# Pairing Loops with a Greasy Helical Groove: A Nanobody Case Study

## The chemical problem

This site asks a binder for two things at once. Its helices present leucines, valine and methionine that favor greasy partners, but charged and polar side chains are scattered among them. A neighboring loop adds exposed backbone that can hydrogen-bond. A binder has to cover the greasy part without stranding the polar part.

The target is a Fis family transcriptional regulator from Burkholderiaceae, possibly just one domain of it. The binder is a nanobody, which reaches its target mainly through three loops, CDR1, CDR2 and CDR3. Structures and outcomes alike are computed, not measured, so read every binding effect as a prediction. Numbers simply count along each chain, without an antibody numbering scheme.

Target sequence: MVAACRASLPALSATIVPLSSPVSSMSRSSFRSASRRTSRKPRTREQLLPLPASKVRALSLEHHLALTALRGGHGSVEQMSVLLKVVYLVYFMAQAVHDPVDPGLLRTAEAALQCCGLRGHHQGCWTLSEADHDVLAQVLTLHDGQLGALPSFRYADGWARIHAFLASDAQSPLPDPADA

Starting binder sequence: QVQLQESGGGLVQAGGSLRLSCAASGRTSSNYYMGWFRQAPGKEREFVATISLSSGSTYYTDSVKGRFTISRDNAKNTVYLQMNSLKPDDTAVYYCAAYEYRLLAALYSKIDYYWGQGTQVTVSS

Backbone model:
Amino acid sequence: MVAACRASLPALSATIVPLSSPVSSMSRSSFRSASRRTSRKPRTREQLLPLPASKVRALSLEHHLALTALRGGHGSVEQMSVLLKVVYLVYFMAQAVHDPVDPGLLRTAEAALQCCGLRGHHQGCWTLSEADHDVLAQVLTLHDGQLGALPSFRYADGWARIHAFLASDAQSPLPDPADA
Amino acid sequence: QVQLQESGGGLVQAGGSLRLSCAASGRTSSNYYMGWFRQAPGKEREFVATISLSSGSTYYTDSVKGRFTISRDNAKNTVYLQMNSLKPDDTAVYYCAAYEYRLLAALYSKIDYYWGQGTQVTVSS
Repeated sequence: MVAACRASLPALSATIVPLSSPVSSMSRSSFRSASRRTSRKPRTREQLLPLPASKVRALSLEHHLALTALRGGHGSVEQMSVLLKVVYLVYFMAQAVHDPVDPGLLRTAEAALQCCGLRGHHQGCWTLSEADHDVLAQVLTLHDGQLGALPSFRYADGWARIHAFLASDAQSPLPDPADA
Repeated sequence: QVQLQESGGGLVQAGGSLRLSCAASGRTSSNYYMGWFRQAPGKEREFVATISLSSGSTYYTDSVKGRFTISRDNAKNTVYLQMNSLKPDDTAVYYCAAYEYRLLAALYSKIDYYWGQGTQVTVSS
């Protein structure tokens, strides 16, 4: 069900969209501390609970709609960016609680989005194959579980780690398979 | 700056093989990719394959997966595209490209490519 690629207005596809991190940060009134892994401040009650169920449902819907849009050929760099950040959030949030999420799955999902990004930037087509869709659907399902179960400060810390990664020169926050 | 020189194009029968080479001069720093794009007559240039110069990770467009292999030789600053099981639809001018690319960072800027001159690949039926 991959929509045909078109050489439509690539300038619109190449236009840089705003960071999606403000959207995630907005769901948490304010990011009180620049946690550099050493925050010593007491956690509030809301930080120790999972995100409210209504916010979890809204985030899950946004992520799954982004995946559907890319699968159907109606996506853009915005949807690809949402999904890539979810891949990295899954890793960071799992690592924080020593959950043995398969890094091979996450690397495969990252590679699928890299190919999508290269097609989008080079050809104006922001699409995913069915196999790549299925890999990303597994990642989104893992993230749905994290959002429903982990304290909301873990989600905030996951975003802080995404911002730290963006400030670095690293190509990926995921572990190299050779460094197991 | 980076300068690129391609070689290895030519005429081949369907089912045959060719190996393209792209030698780079200039810097080879972290975050750089080298890859191949192709342009058939009357069509837009399209991505084929790319390799990270730092990690060696490779990426392919779907239509060439399993048939084409990109590789690098860091000692010679050269990347190769091994093209097997060639089809008439693979006929195009193949361009080597070098560029810096970080997926999340690309959301804020256009990719600046260095291009080679191109090499013709023709696959006869």

Each design below is compared with the parent, meaning the best design so far.

## The middle of CDR3

Does L103A, a mutation in the middle of CDR3, make this binder a better binder?

Prediction: Yes, it does, by a plain margin, and L103A is carried into the parent. The starting binder has no reliably modelled position on the target, so what Leu103 did there is unknown. In the new model, Ala103 only grazes the target's Met80 and Leu84. Such light contact doesn't explain the gain by itself. One possible inference is that a smaller side chain lets the rest of the loop sit closer.

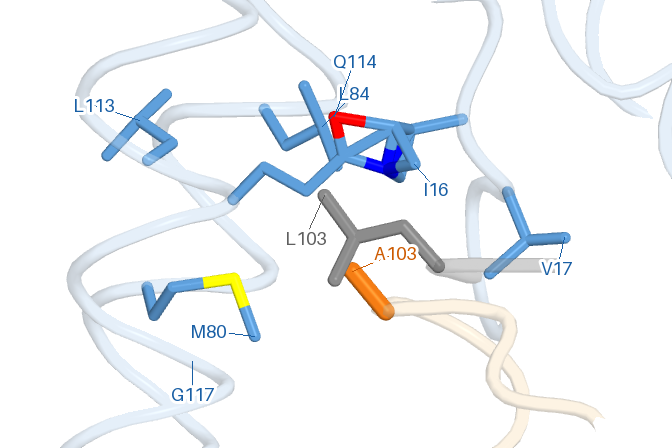
Close-up of L103A, with the old side chain in gray, the new one in orange and target residues including Met80, Leu84 and Gln114 in blue. These views use one predicted model apiece and draw its polar contacts as dashes; only those that persist from model to model count as bonds in the text.

## CDR2 meets the base of CDR3

Would Y59L in CDR2 together with Y99F in CDR3 hurt how this binder sticks to the target?

Prediction: No, the pair should help, and by a large margin. Both mutations join the parent. Tyr59 lies against the target's Cys115 and Leu118; Leu59 keeps both contacts and adds Arg119. Tyr99 stacks on the target's His122 and hydrogen-bonds to it. Phe99 gives up that bond, stays against His122 and reaches Leu118 as well. The binder also shifts, and its Tyr108 gains a hydrogen bond to the target's Glu78. A likely reason is that greasier side chains suit the surface around Leu118, but the two mutations were made together, so neither can claim the gain.

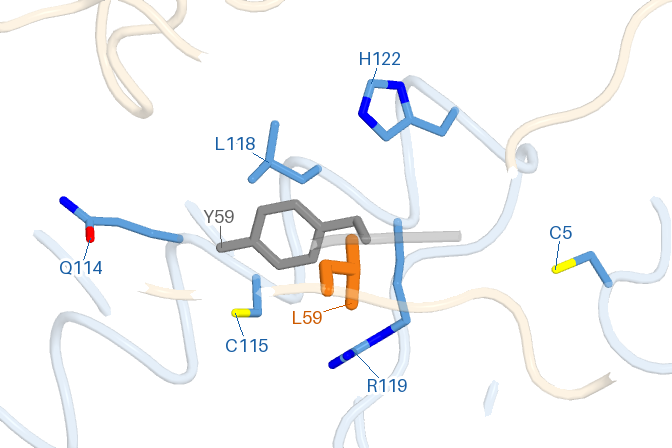
Close-up of Y59L, with target residues including Cys115, Leu118, Arg119 and His122.

## CDR3 against the target's loop

Describe the change in predicted affinity resulting from R102N, in CDR3.

Prediction: Affinity holds steady, and the parent keeps Arg102. The arginine side chain hydrogen-bonds to the backbone of the target's Ser168 and Ala170 and lies along Asp169. Asn102 leaves that stretch. It hydrogen-bonds instead to Tyr88 and to the backbone of Gln171, and touches Phe165. The binder shifts, so other contacts change too: Asn31 and Glu100 now meet Gln171, while Phe99 loses His122 and Tyr101 loses His121. The inference is an even trade, one polar network for another.

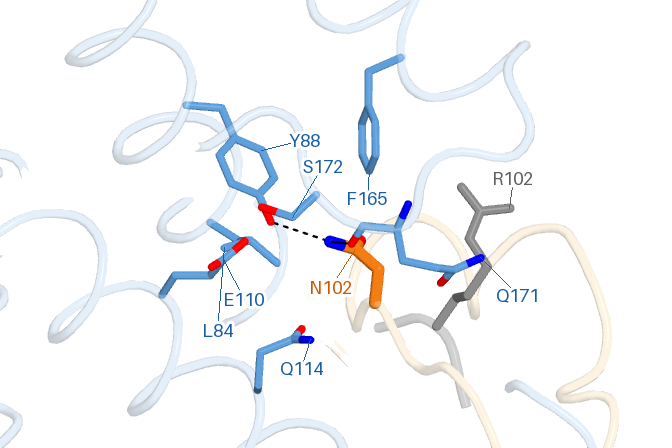
Close-up of R102N, with target residues including Tyr88, Phe165 and Gln171.

True or false: R102N combined with A105K, both in CDR3, would boost the binder's affinity for the target.

Prediction: True, affinity goes up by a plain margin, and both mutations enter the parent. Asn102 again bonds to the target's Tyr88 and Gln171. Ala105 had no lasting contact, whereas the Lys105 side chain hydrogen-bonds to the backbone of Phe165, Ser168 and Ala170 and rests on Phe165 and Leu166. Elsewhere, Tyr33 gains a hydrogen bond to the target's Gln114. Because R102N alone changed little, the lysine probably matters most here, at least alongside Asn102. Its long chain can cover greasy surface while its charged end meets polar backbone.

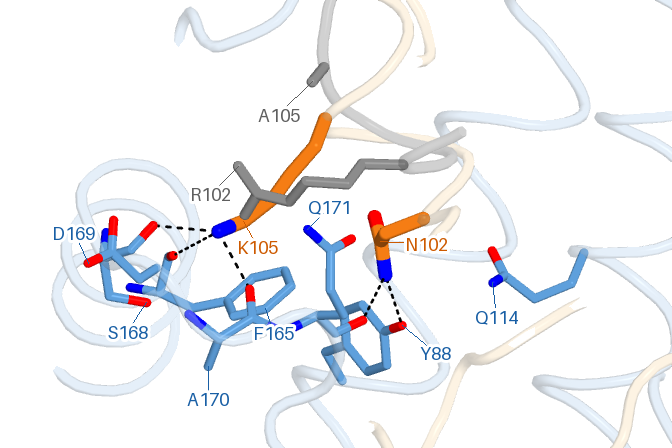
Close-up of R102N and A105K, with target residues including Tyr88, Phe165, Ser168, Ala170 and Gln171.

## The far side of CDR2

Does S52N, in CDR2, reduce the binder's affinity for the target?

Prediction: No, it leaves it as is, and the parent is unchanged. Neither Ser52 nor Asn52 makes a lasting contact with the target. Swapping one small polar side chain for another, away from the interface, gives little reason to expect a difference.

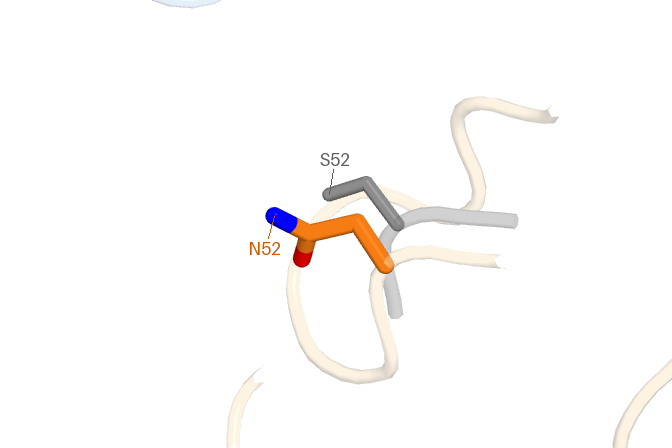
Close-up of S52N, where no target residue is close enough to be drawn.

## CDR2 and CDR3 together

Is this binder a worse binder after L59Y in CDR2 and K105Q in CDR3 than the parent is?

Prediction: Yes, it binds far worse, and the parent stays put. Tyr59 keeps the target's Leu118 and Arg119 and adds a hydrogen bond to the backbone of Arg119, but loses Cys115. Gln105 keeps lysine's hydrogen bonds to the backbone of Phe165, Ser168 and Ala170, yet no longer covers Leu166. Tyr33 also loses its bond to Gln114, and Tyr108 its contact with Leu19. Glutamine is shorter than lysine and uncharged, which may contribute, but the pair can't be separated and the contacts lost look modest for so large a drop.

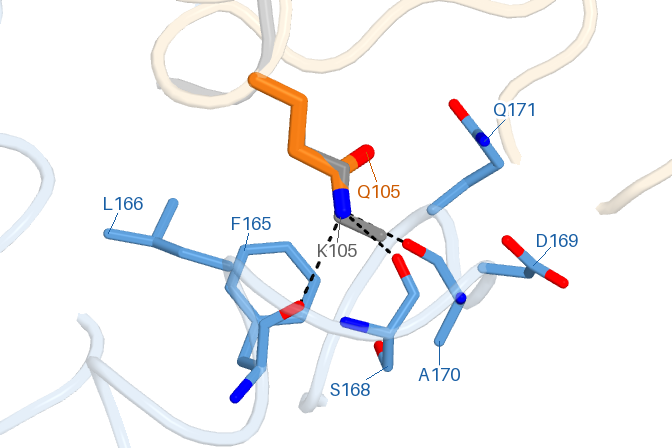
Close-up of K105Q, with target residues Phe165, Leu166, Ser168, Asp169, Ala170 and Gln171.

## The outer part of CDR1

Does T28I, in CDR1, make this binder a better binder?

Prediction: No, it's no different, and Thr28 stays in the parent. Neither threonine nor isoleucine finds a lasting partner on the target here. Extra greasy surface can only help binding directly if it has something to cover.

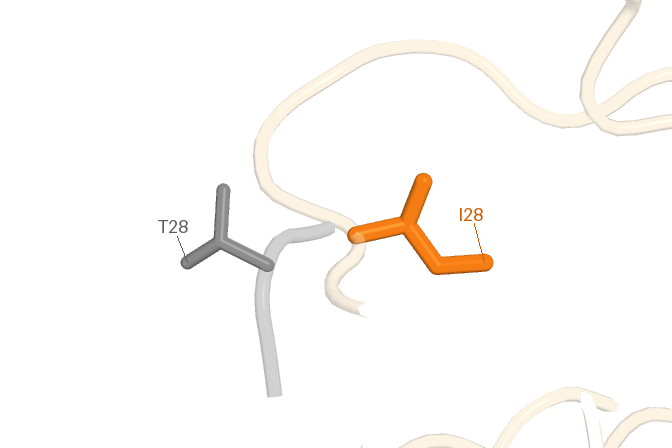
Close-up of T28I, with the old binder laid onto the new pose and no target residue close enough to be drawn.

## CDR2 and the end of CDR3

Would L59V in CDR2 with Y113N near the end of CDR3 hurt how this binder sticks to the target?

Prediction: Yes, it's predicted to hurt badly, and neither mutation is kept. Leu59 spans the target's Cys115, Leu118 and Arg119; the shorter Val59 loses Leu118. Tyr113 only brushes His121 and His122, and Asn113 touches nothing lastingly. The binder shifts, and three other contacts go: Phe47 with Gln123, Tyr101 with Gly117, and Tyr108 with Leu19. Lost greasy coverage is a fair inference, though the blame can't be divided between the two mutations.

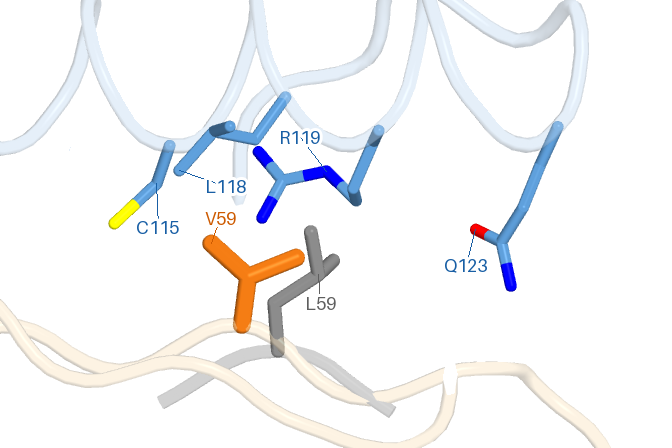
Close-up of L59V, with target residues Cys115, Leu118, Arg119 and Gln123.

## Back to CDR1

Describe the change in predicted affinity resulting from S30N, in CDR1.

Prediction: Affinity holds steady, and Ser30 remains. The serine merely skims the target's Asp176, and Asn30 makes no lasting contact. Phe47, in the framework, also loses its contact with Gln123. So little rests on Ser30 that its replacement has little to disturb.

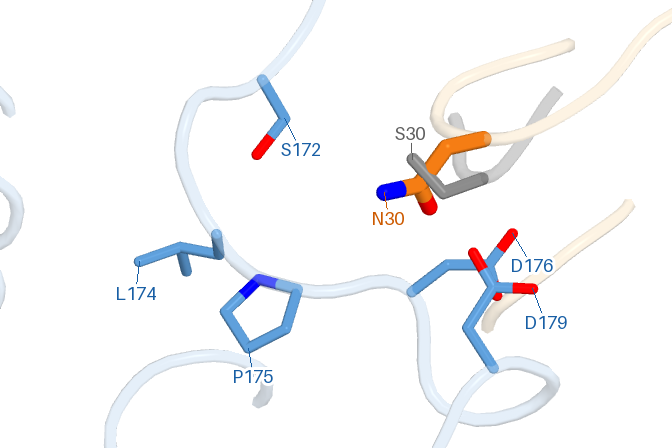
Close-up of S30N, with target residues including Ser172, Pro175 and Asp176.

## CDR3 at the loop, again

True or false: N102R with Y108F, both in CDR3, would boost the binder's affinity for the target.

Prediction: False; affinity goes down by a large margin, and the parent keeps Asn102 and Tyr108. Asn102 hydrogen-bonds to the target's Tyr88 and Gln171 and touches Phe165. Arg102 replaces all that with glancing contact at Ser168, Asp169 and Ala170. Phe108 no longer reaches Leu19, and as the binder shifts, Tyr101 lets go of Gln114. Arginine was tolerated here when residue 105 was alanine. With Lys105 nearby, two positive charges may compete for the same stretch of target, though Y108F could share the blame.

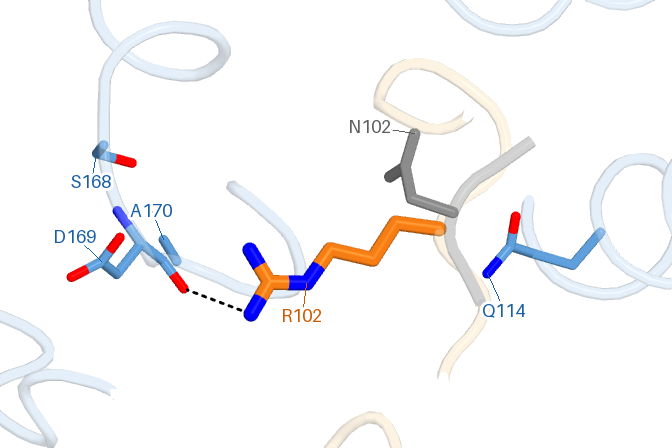
Close-up of N102R, with the old binder laid onto the new pose and target residues Gln114, Ser168, Asp169 and Ala170.

## CDR2 beside the target's arginine

Does L59D, in CDR2, reduce the binder's affinity for the target?

Prediction: No, it leaves it as is, and Leu59 stays in the parent. Leucine's contacts with the target's Cys115 and Leu118 disappear. In return, Asp59 forms a salt bridge with Arg119 and a hydrogen bond to Gln123. The likely reading is that opposite charges make up for the lost greasy contact.

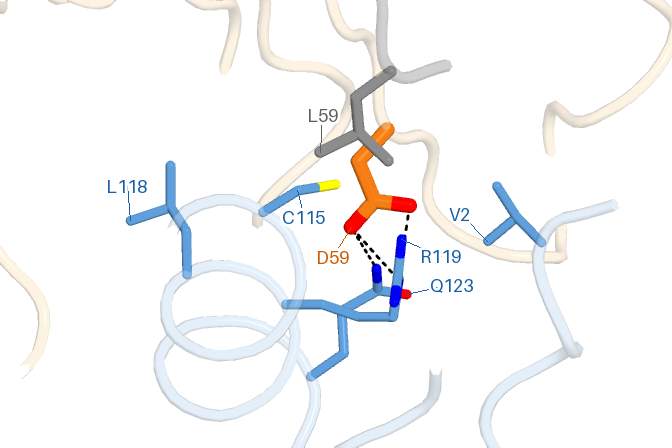
Close-up of L59D, with target residues including Cys115, Leu118, Arg119 and Gln123.

Is this binder a worse binder after L59P in CDR2 and K105P in CDR3 than the parent is?

Prediction: Yes, it binds far worse, and the parent stands. The model no longer places this binder reliably, so the new contacts of either proline can't be described. What is at stake is clear from the parent: Leu59 on Cys115, Leu118 and Arg119, and Lys105 on the target's loop backbone. Proline's side chain can't hydrogen-bond as lysine's does, a plausible part of the loss, but this design alone doesn't show which proline matters more.

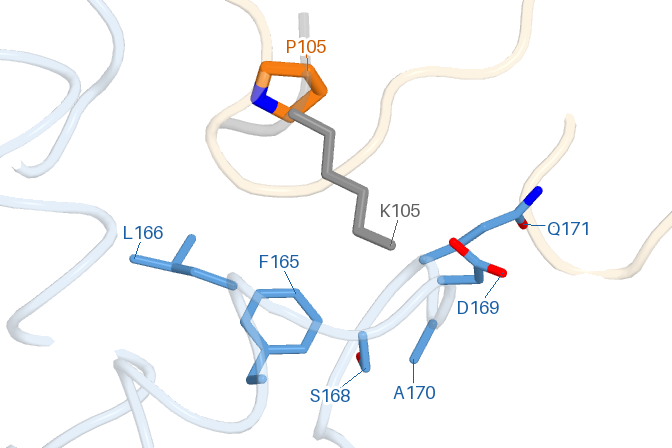
Close-up of K105P, with target residues including Phe165, Leu166, Ser168 and Ala170.

## The inner end of CDR1

Does Y33S, in CDR1, make this binder a better binder?

Prediction: No, a plainly worse one, and Tyr33 is retained. Tyr33 hydrogen-bonds to the target's Gln114 and lies against Leu118. Ser33 does neither. As the only mutation, it isolates the effect: the small serine probably can't replace tyrosine's broad ring.

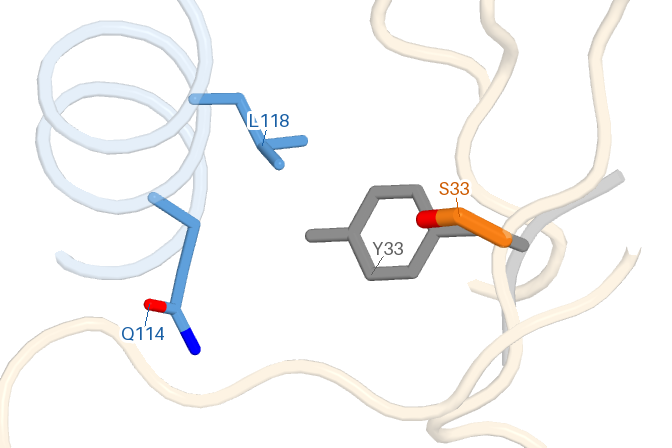
Close-up of Y33S, with target residues Gln114 and Leu118.

Would Y33M in CDR1 with L104F in CDR3 hurt how this binder sticks to the target?

Prediction: Yes, it's predicted to hurt badly, and the parent is unchanged. Met33 has only slight contact with Gln114 and Leu118, and the hydrogen bond is gone. Phe104 keeps Leu104's partners on the target, Ser81, Leu84, Lys85 and Tyr88, and adds Ile162 and Leu166. The binder shifts and Leu59 loses Arg119. Losing Tyr33 plausibly contributes, given Y33S, but the bulkier Phe104 can't be cleared. More contacts at one position evidently don't guarantee stronger predicted binding.

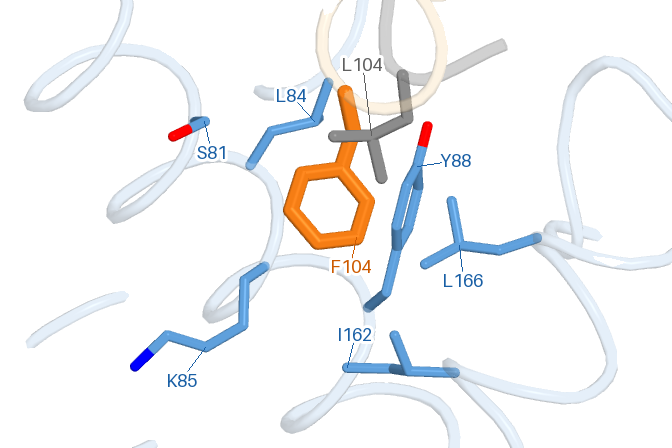
Close-up of L104F, with target residues Ser81, Leu84, Lys85, Tyr88, Ile162 and Leu166.

## CDR2 and the center of CDR3

Describe the change in predicted affinity resulting from L59P in CDR2 with Y101F in CDR3.

Prediction: Affinity holds steady, and the parent is kept. Pro59 touches the same three target residues as Leu59. Phe101 keeps its contacts with Gln114, Gly117 and Leu118 and its backbone hydrogen bond to Gln114, but loses the side-chain bonds to the backbone of Gly117 and Leu118. Tyr33 loses its bond to Gln114, while Ser30 gains one to Asp176. The simplest inference is that the ring at 101 matters more than its hydroxyl, unless the two mutations offset each other.

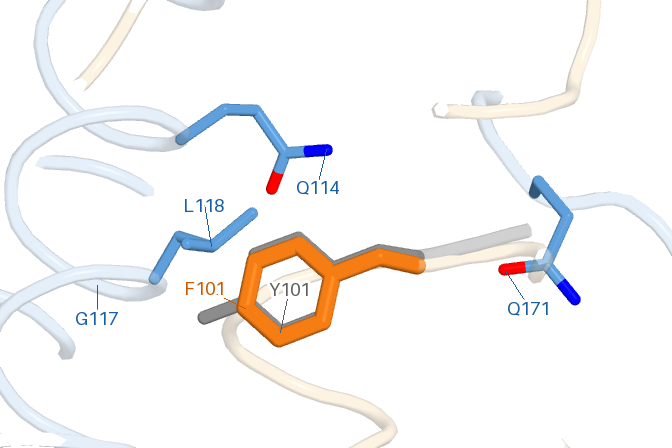
Close-up of Y101F, with target residues Gln114, Gly117, Leu118 and Gln171.

## The best design

The best design is the parent that carries L103A, Y59L, Y99F, R102N and A105K. It is predicted to bind far better than the starting binder.

Final binder sequence: QVQLQESGGGLVQAGGSLRLSCAASGRTSSNYYMGWFRQAPGKEREFVATISLSSGSTLYTDSVKGRFTISRDNAKNTVYLQMNSLKPDDTAVYYCAAFEYNALKALYSKIDYYWGQGTQVTVSS

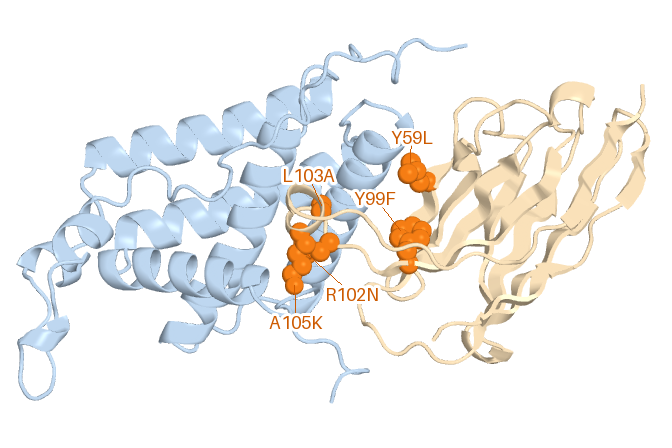
The whole final complex, with the target in pale blue, the binder in pale orange and the side chains that differ from the start as orange spheres.

## What this target wants from a binder

The predictions favor a CDR3 that does most of the work. At 105 they favor lysine, long enough to cover Phe165 and Leu166 and able to hydrogen-bond to the loop backbone; designs with glutamine or proline there fare far worse, though each carried a second mutation. At 102, asparagine suits the target's Tyr88 and Gln171. Arginine did equally well beside Ala105, but poorly beside Lys105 in a design that also changed Tyr108. Alanine is favored over leucine at 103, and an aromatic ring at 101 seems enough. Leu104 covers Leu84 and its neighbors, and a larger ring there is a risk, not a proven fault.

In CDR1, keep Tyr33: it pairs a ring for Leu118 with a polar group for Gln114. In CDR2, position 59 is more forgiving than it looks. Leucine works, aspartate matches it by pairing with Arg119, and proline is harmless in one combination; tyrosine and valine appear only in weaker pairs, so their own effects stay open. Phe99 arrived with Leu59, and its share of that gain is also unknown.

Positions 28, 30 and 52 offer little leverage with the changes tried. Avoid giving up the contacts of Tyr33 or Lys105, and avoid judging a mutation by its contact count alone.